# Side-chain chemistry at a minibinder interface with a SWIM-type domain-containing protein

A site built largely from loops poses an awkward chemical problem. Nonpolar side chains lie among exposed backbone groups and charged residues, and a binder must cover the oily surface without depriving polar atoms of their hydrogen bonds. The target here, a SWIM-type domain-containing protein from Actinomycetes, presents such a site, with prolines and aromatic rings bordered by arginines and glutamines.

Target sequence: MNGPGVRWTTDQVLALAPDAASQKAGGRLATAGPWSGTGSGDGAVWGLCKGSGSKPYQTVVDTTGPAYKCSCPSRKFPCKHALGLLLLWAGDAEAMADETVPDWAGQWLEPRRERAEAQLAS

Starting minibinder, 64 residues: QNEYYYSKEIMLAEDKAKKEAIRIAKTAKSDEEIIRRLKRLAKKNKGDVALFYRMFVVIVEAQQ

Backbone model:
């Protein structure tokens, strides 16, 4: 049983990275500047990260799944945006706490959580 | 619209890793053994499967 809102440490987040280059790239994004609309609640962490295009990358992590989604074109797992978001959250989770899930993040989270609940009930 | 929420490749990786993680949880004698076995699987696998194993390790560690 994993309760909602279990906080991860910075070291735990860094351990998700497959290599040192990913850790460095994620670390460069672990600051407020590139992010907007960040928040956390009910076991999820989310934010909009500035990229090279006109739209920011939608990044959401379900810490209870666990799983993540980012709209960036990266094929790294996890991508630097997911790592950076998680590092920002691990360093100051209270600043992001108790936010309402934005619609774009909820659209990803809800079907996934419904599928997970059905799997447990079987 | 299913591709918007997650891809078939990610679903298959998640299902594979979750099945093995459940089997480990049922057969391991301690959280330390669960963590050790999941870490081994993370190193043995690549891509999304390895990531899910690394994320499962974090979940077990966070419960301690």
């Amino acid at each position: 049983m994993n309760g909602p809102g279990v906080r991860w440490t910075t070291d735990q987040v860094l351990a998700l990275a497959p290599d040192a280059a990913s850790q460095k790239a994620g670390g460069r994004l672990a600051t407020a500047g590139p992010w907007s609309g960040t928040g956390s609640g009910d076991g999820a962490v989310w934010g909009l990260c500035k990229g090279s295009g006109s739209k920011p990358y939608q990044t959401v992590v379900d810490t209870t799944g666990p799983a993540y989604k980012c709209s960036c074109p990266s094929r790294k797992f996890p991508c630097k945006h997911a790592l950076g978001l998680l590092l920002l959250w691990a360093g100051d989770a209270e600043a992001m706490a108790d936010e309402t899930v934005p619609d774009w993040a909820g659209q990803w989270l809800e079907p996934r959580r419904e599928r997970a609940e059905a799997q447990l009930a079987s | 619209q299913n591709e918007y929420y997650y891809s078939k490749e990610i679903m298959l990786a998640e299902d594979k890793a979750k099945k093995e993680a459940i089997r480990i949880a049922k057969t391991a004698k301690s959280d330390e053994e669960i963590i050790r076995r999941l870490k081994r699987l993370a190193k043995k696998n690549k891509g999304d499967v390895a990531l899910f194993y690394r994320m499962f390790v974090v979940i077990v560690e966070a419960q301690q």

All structures and binding effects described here are computed, and none is measured. The binder meets the target through its first and third helices. Each trial applies one or more substitutions to the current lead, the best design up to that point, and is compared with it.

## The helix 1 flank and the helix 3 face

Trial 1 makes D15Q, and computed binding stays about level. Binder Asp15, in helix 1, only grazes target Gln119, and glutamine does the same. The negative charge appears to matter little at this peripheral position, and the starting design remains the current lead.

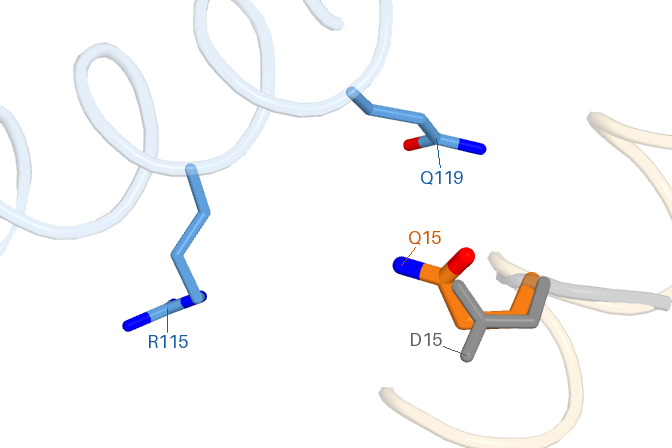
D15Q near target Arg115 and Gln119, with the old side chain in gray, the new one in orange and target residues in blue. Each close-up shows one of several predicted models, with close polar atoms joined by dashes; the text counts only contacts that most of the models share.

In trial 2, L51F makes computed binding go up, and the variant becomes the current lead. Binder Leu51, in helix 3, rests against target Tyr68, Phe77 and Pro78. Phenylalanine keeps these partners, while binder Met55 gains a contact with target Trp8. A broad, flat ring plausibly fits this patch of aromatic and proline rings better than a branched aliphatic side chain does.

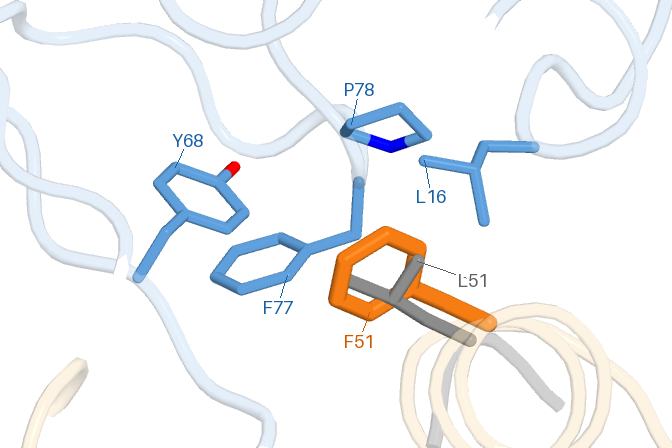
L51F with target Leu16, Tyr68, Phe77 and Pro78.

With F51N in trial 3, computed binding goes down sharply. The ring that lies against target Tyr68, Phe77 and Pro78 gives way to a short polar amide, and the binder can no longer be placed reliably. Asparagine probably covers too little of the patch and is costly to remove from water. Binder Phe51 stays.

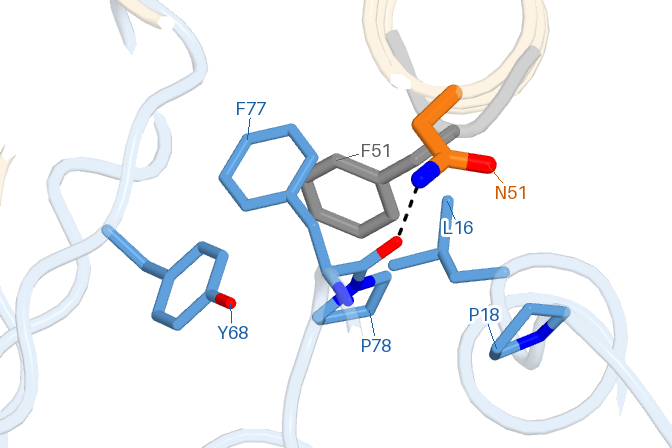
F51N with target Leu16, Pro18, Tyr68, Phe77 and Pro78.

Trial 4 introduces M55A, and computed binding goes up. Binder Met55, a helical turn from Phe51, reaches target Trp8, Leu16, Pro66 and Ala67, whereas alanine meets only Pro66. Binder Arg54, however, gains a hydrogen bond to the backbone of target Phe77. The smaller side chain may let helix 3 settle more favorably, which would outweigh the surface it gives up. Ala55 joins the current lead.

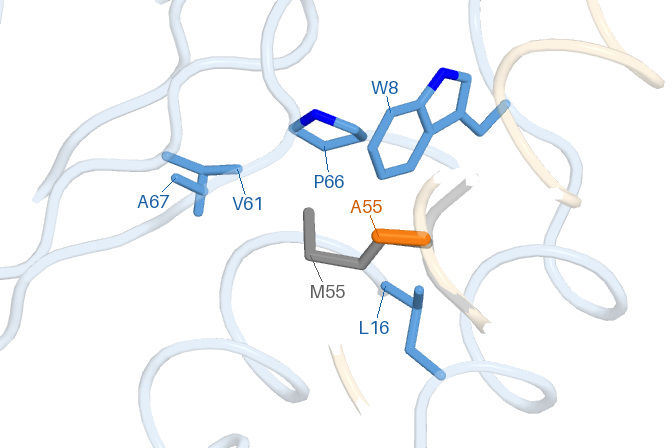
M55A with target Trp8, Leu16, Val61, Pro66 and Ala67.

## The patch around target Tyr68 and Phe77

Trial 5 tests F51M, which sends computed binding far down. In the current lead, binder Phe51 touches target Leu16 as well as Tyr68, Phe77 and Pro78, and methionine keeps all but Leu16. Binder Asp48 also loses target Phe77, and binder Arg54 loses its packing against target Leu16 and Pro18. New hydrogen bonds, from binder Arg54 to the target Ala15 backbone and from binder Glu61 to target Gln12, do not compensate, nor does a contact between binder Ile59 and target Trp8. Hydrophobicity alone seems insufficient here, and the ring is retained.

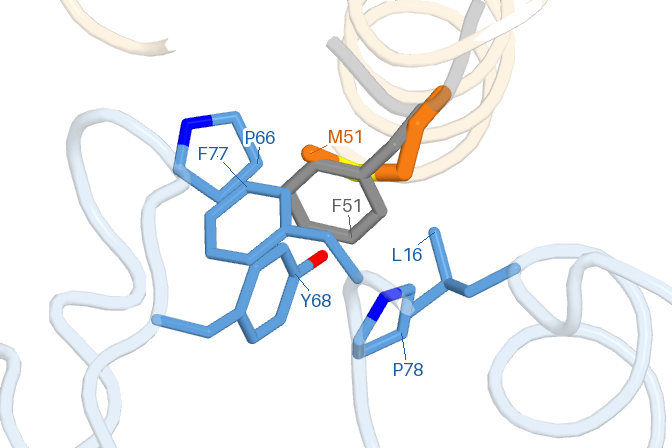
F51M with target Leu16, Pro66, Tyr68, Phe77 and Pro78.

Under F51L+F52L in trial 6, computed binding goes down steeply, and the pair is discarded. Binder Leu51 keeps the partners of the ring it replaces, but position 52 trades target Ala67 and Phe77 for Pro66, and the binder sits differently. Binder Ile10 and Arg54 lose target Phe77 and Pro18, respectively. Although binder Asp15 gains a hydrogen bond to target Gln119, binder Lys18 comes near the like charge of target Arg112. The rings may help set the binder's orientation, but their shares of this loss cannot be separated.

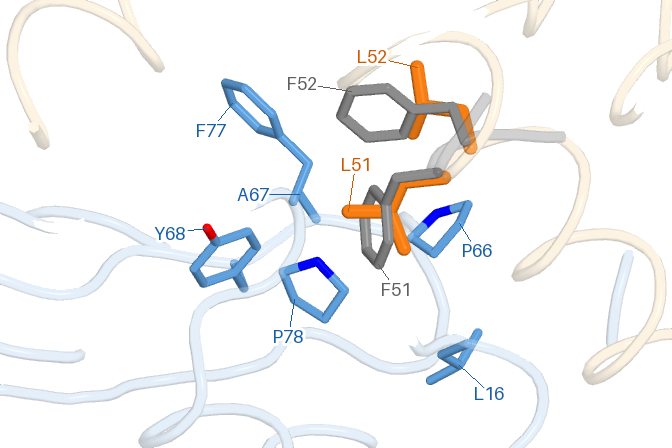
F51L+F52L with target Leu16, Pro66, Ala67, Tyr68, Phe77 and Pro78.

Trial 7 combines F51Q+R54D, and computed binding goes down by a wide margin. In the current lead, binder Arg54 hydrogen-bonds to the backbone of target Leu16 and Phe77 and lies against Leu16 and Pro18. Aspartate has neither its reach nor its hydrogen-bond donors, and glutamine puts a polar group in place of the binder's Phe51 ring. No dependable bound arrangement emerges. Either substitution or both could be responsible, and neither is kept.

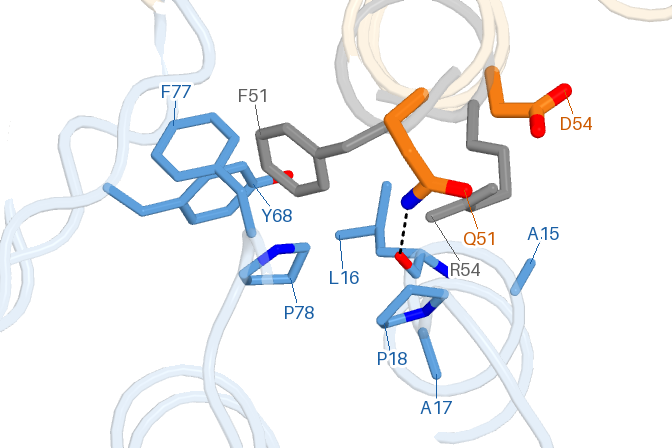
F51Q+R54D with target Ala15, Leu16, Ala17, Pro18, Tyr68, Phe77 and Pro78.

## Helix 1 and binder positions 51 and 52

E3Q, in trial 8, leaves computed binding essentially unchanged. Neither glutamate nor glutamine holds a lasting contact with the target from this position near the binder's amino terminus, which fits the indifference to charge. The current lead keeps Glu3.

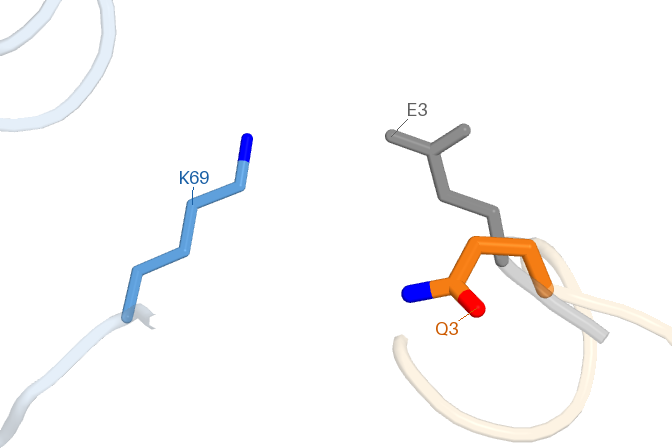
E3Q with target Lys69.

When trial 9 makes F51K, computed binding goes down heavily. Binder Phe51 covers target Leu16, Tyr68, Phe77 and Pro78, but the lysine variant has no well-defined placement. Burying a positive charge against this largely nonpolar patch is a likely obstacle, added to the loss of the ring. The substitution is dropped.

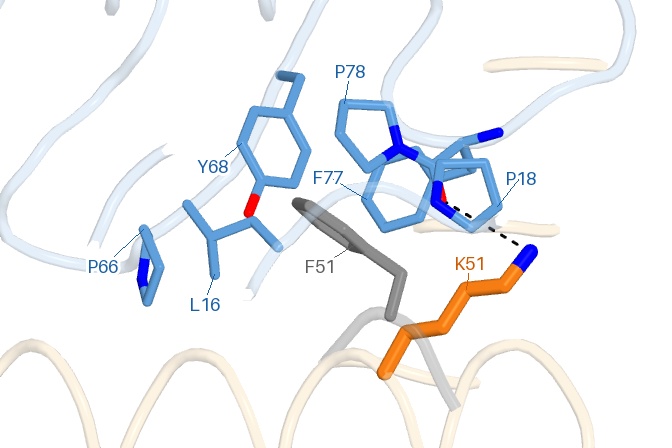
F51K with target Leu16, Pro18, Pro66, Tyr68, Phe77 and Pro78.

Trial 10 introduces E14Y, and computed binding goes far down. Binder Glu14, in helix 1, forms a salt bridge with target Arg112, whereas the neutral tyrosine merely brushes target Gly65 and Pro66. Helix 3 is affected too: binder Phe52 loses target Ala67, and binder Arg54 loses both target Pro18 and its hydrogen bond to the Phe77 backbone. The charge pair may therefore help hold the wider interface in register. Glu14 remains in the binder.

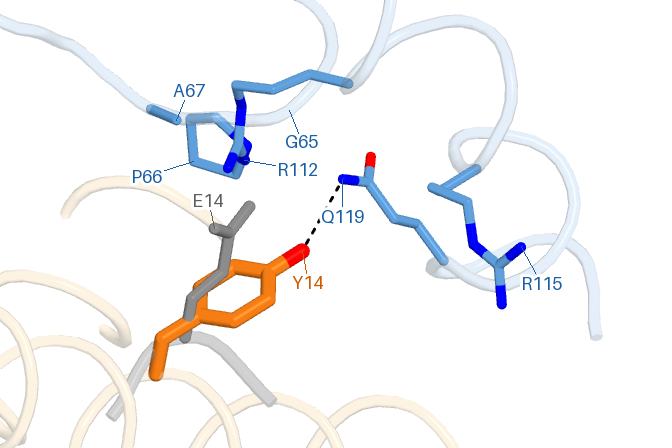
E14Y with target Gly65, Pro66, Ala67, Arg112, Arg115 and Gln119.

After Y6F in trial 11, computed binding is much the same. Binder Tyr6, early in helix 1, leans on target Phe77, while phenylalanine leans on target Arg75 instead. Removing the hydroxyl seems to exchange one contact for another of similar worth, and the current lead is unchanged.

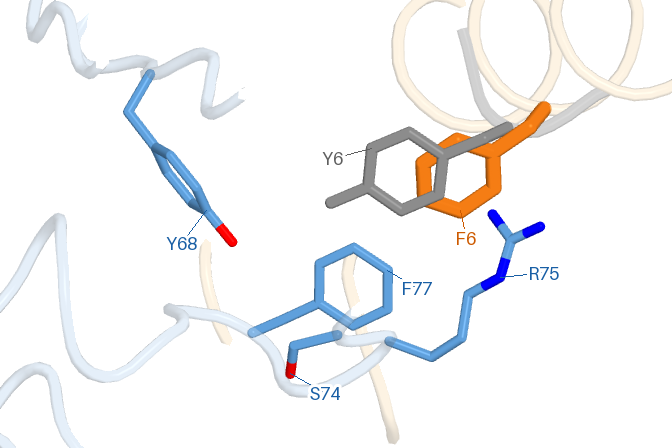
Y6F with target Tyr68, Ser74, Arg75 and Phe77.

In trial 12, F52P drives computed binding sharply down. Binder Phe52 lies against target Ala67 and Phe77, whereas proline scarcely reaches target Pro66. The binder moves, its Arg54 leaving target Pro18 and its Tyr6 gaining contact with target Lys69 and hydrogen bonds to the Tyr68 and Lys69 backbone. Proline removes both the aromatic surface and a backbone hydrogen-bond donor within helix 3, so lost packing and helix distortion are both plausible causes. The binder keeps Phe52.

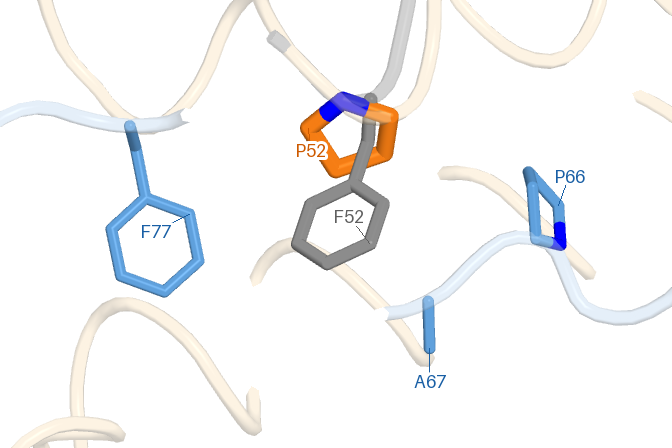
F52P with target Pro66, Ala67 and Phe77.

Trial 13 makes Y5N, and computed binding goes up, so Asn5 enters the current lead. Neither side chain at this helix 1 position engages the target consistently, and the contacts do not explain the gain.

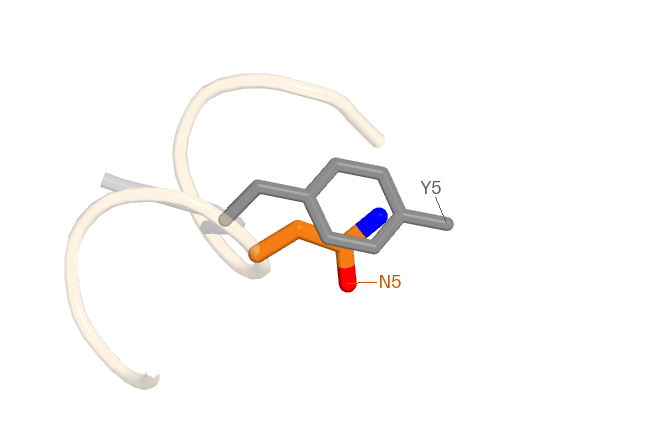
Y5N, with no target residue near enough to be drawn.

Trial 14 applies Y6F to the new current lead, and computed binding holds roughly steady. Binder Tyr6 now rests on target Arg75, and phenylalanine touches both Arg75 and Phe77. The extra contact brings no evident benefit, and the hydroxyl again appears dispensable. Tyr6 is retained.

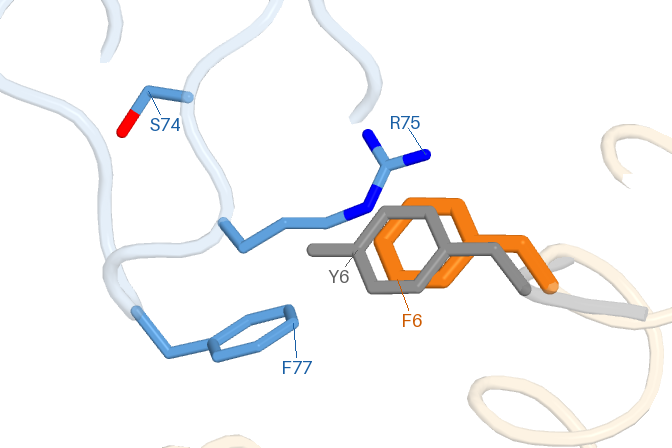
Y6F with target Ser74, Arg75 and Phe77.

## Along the length of helix 3

With D48P+I59L in trial 15, computed binding goes up, and both substitutions are carried forward. Binder position 48 still meets target Phe77, and binder position 59 still meets target Pro66. Proline removes a charge beside an aromatic ring and is often well accommodated near the start of a helix, while leucine generally favors helices more than isoleucine does. Either could contribute, but neither is tested alone. Binder Arg54 loses its hydrogen bond to the target Phe77 backbone, suggesting that this bond is not essential.

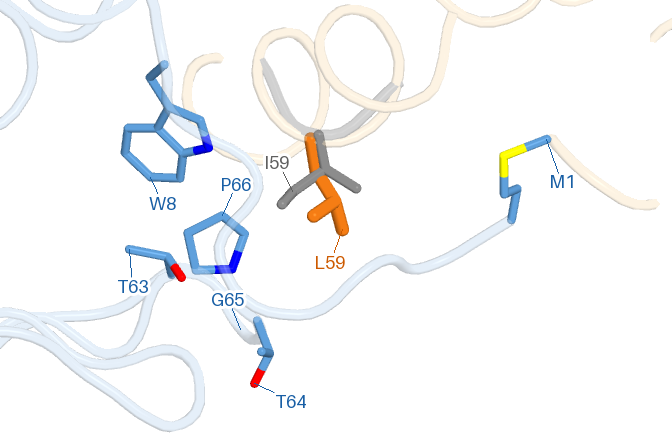
I59L with target Met1, Trp8, Thr63, Thr64, Gly65 and Pro66.

Trial 16 tests P48Y, and computed binding hardly moves. Tyrosine contacts target Phe77 as proline does, and binder Asp15 gains a salt bridge with target Arg115. Neither the larger ring nor the added charge pair yields a net advantage, so the current lead keeps Pro48.

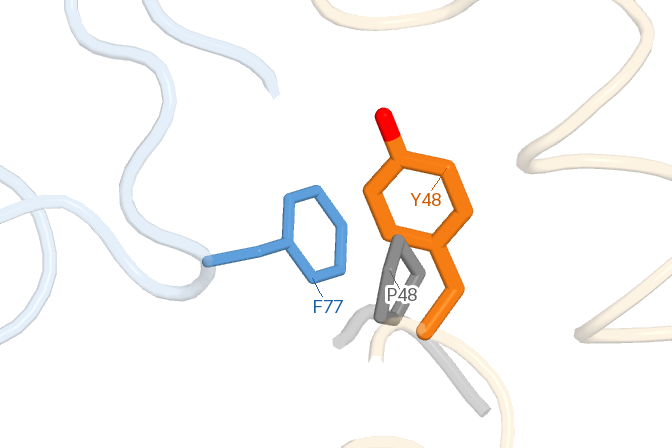
P48Y with target Phe77.

F51D, in trial 17, takes computed binding a long way down. Where binder Phe51 spans target Leu16, Tyr68, Phe77 and Pro78, aspartate reaches only Phe77. Binder Pro48 and Arg54 also lose their packing against target Phe77 and Leu16, respectively. A short, charged side chain probably leaves the patch poorly covered while paying to shed water, and it is not adopted.

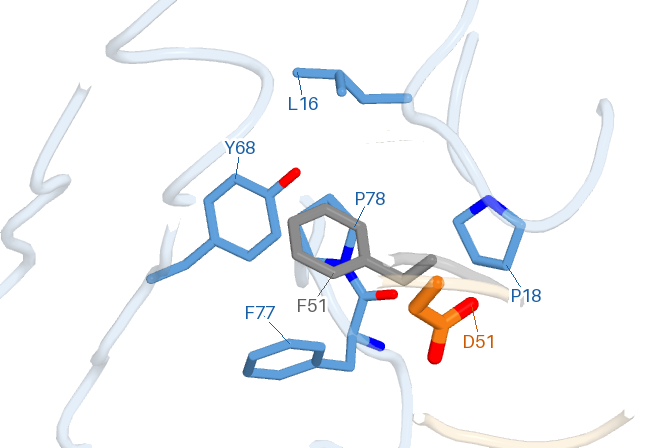
F51D with target Leu16, Pro18, Tyr68, Phe77 and Pro78.

Trial 18 makes V58I, with computed binding about the same as before. Both side chains sit against target Trp8, Gln12 and Leu16, and in the variant binder Glu61 gains a hydrogen bond to target Gln12. The site seems to have room for an extra carbon without rewarding it. Binder Val58 stays.

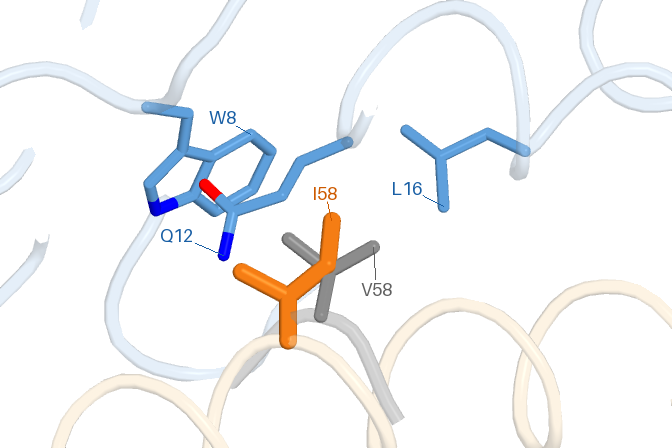
V58I with target Trp8, Gln12 and Leu16.

## The interface as a whole

The best design overall carries Y5N+D48P+L51F+M55A+I59L. Its computed binding is far above that of the starting design, and its interface is predicted with confidence.

Final sequence: QNEYNYSKEIMLAEDKAKKEAIRIAKTAKSDEEIIRRLKRLAKKNKGPVAFFYRAFVVLVEAQQ

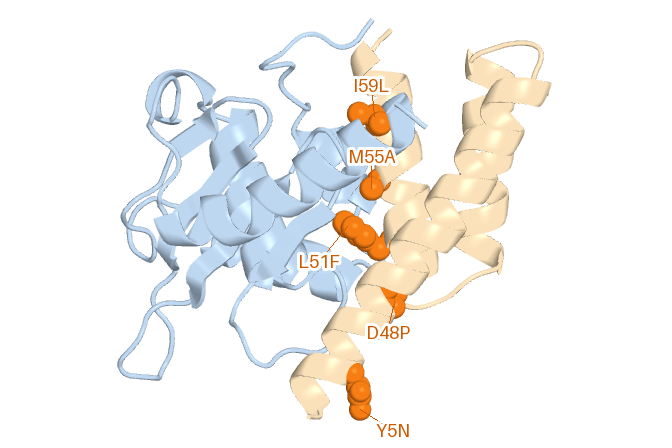
The whole final complex, with the target in pale blue, the binder in pale orange and side chains that differ from the start as orange spheres.

The predictions favor a mostly nonpolar helix 3 face centered on binder Phe51, whose ring covers target Leu16, Tyr68, Phe77 and Pro78. Beside it, binder Phe52 meets target Ala67 and Phe77, and binder Arg54 lies on target Leu16 and Pro18 while hydrogen-bonding to the Leu16 backbone, although the arginine's contribution is never isolated. Facing target Pro66, a small alanine is preferred to methionine at binder position 55, with binder Phe56 and Leu59 completing that contact. Valine and isoleucine serve about equally at binder position 58, as do proline and tyrosine at 48. Pro48 and Leu59 improve on the original residues as a pair.

On helix 1, the predictions favor an acidic Glu14 opposite target Arg112. Binder Ile10 and Lys18 contact target Phe77 and Gln119, respectively, but are not varied. Binder positions 3, 6 and 15 tolerate the conservative substitutions tried, and Asn5 is preferred to tyrosine for reasons the contacts do not reveal. The changes to avoid in the binder, according to the predictions, are polar, charged or aliphatic replacements for Phe51, proline at position 52, and giving up the Glu14 salt bridge for a bulky neutral ring.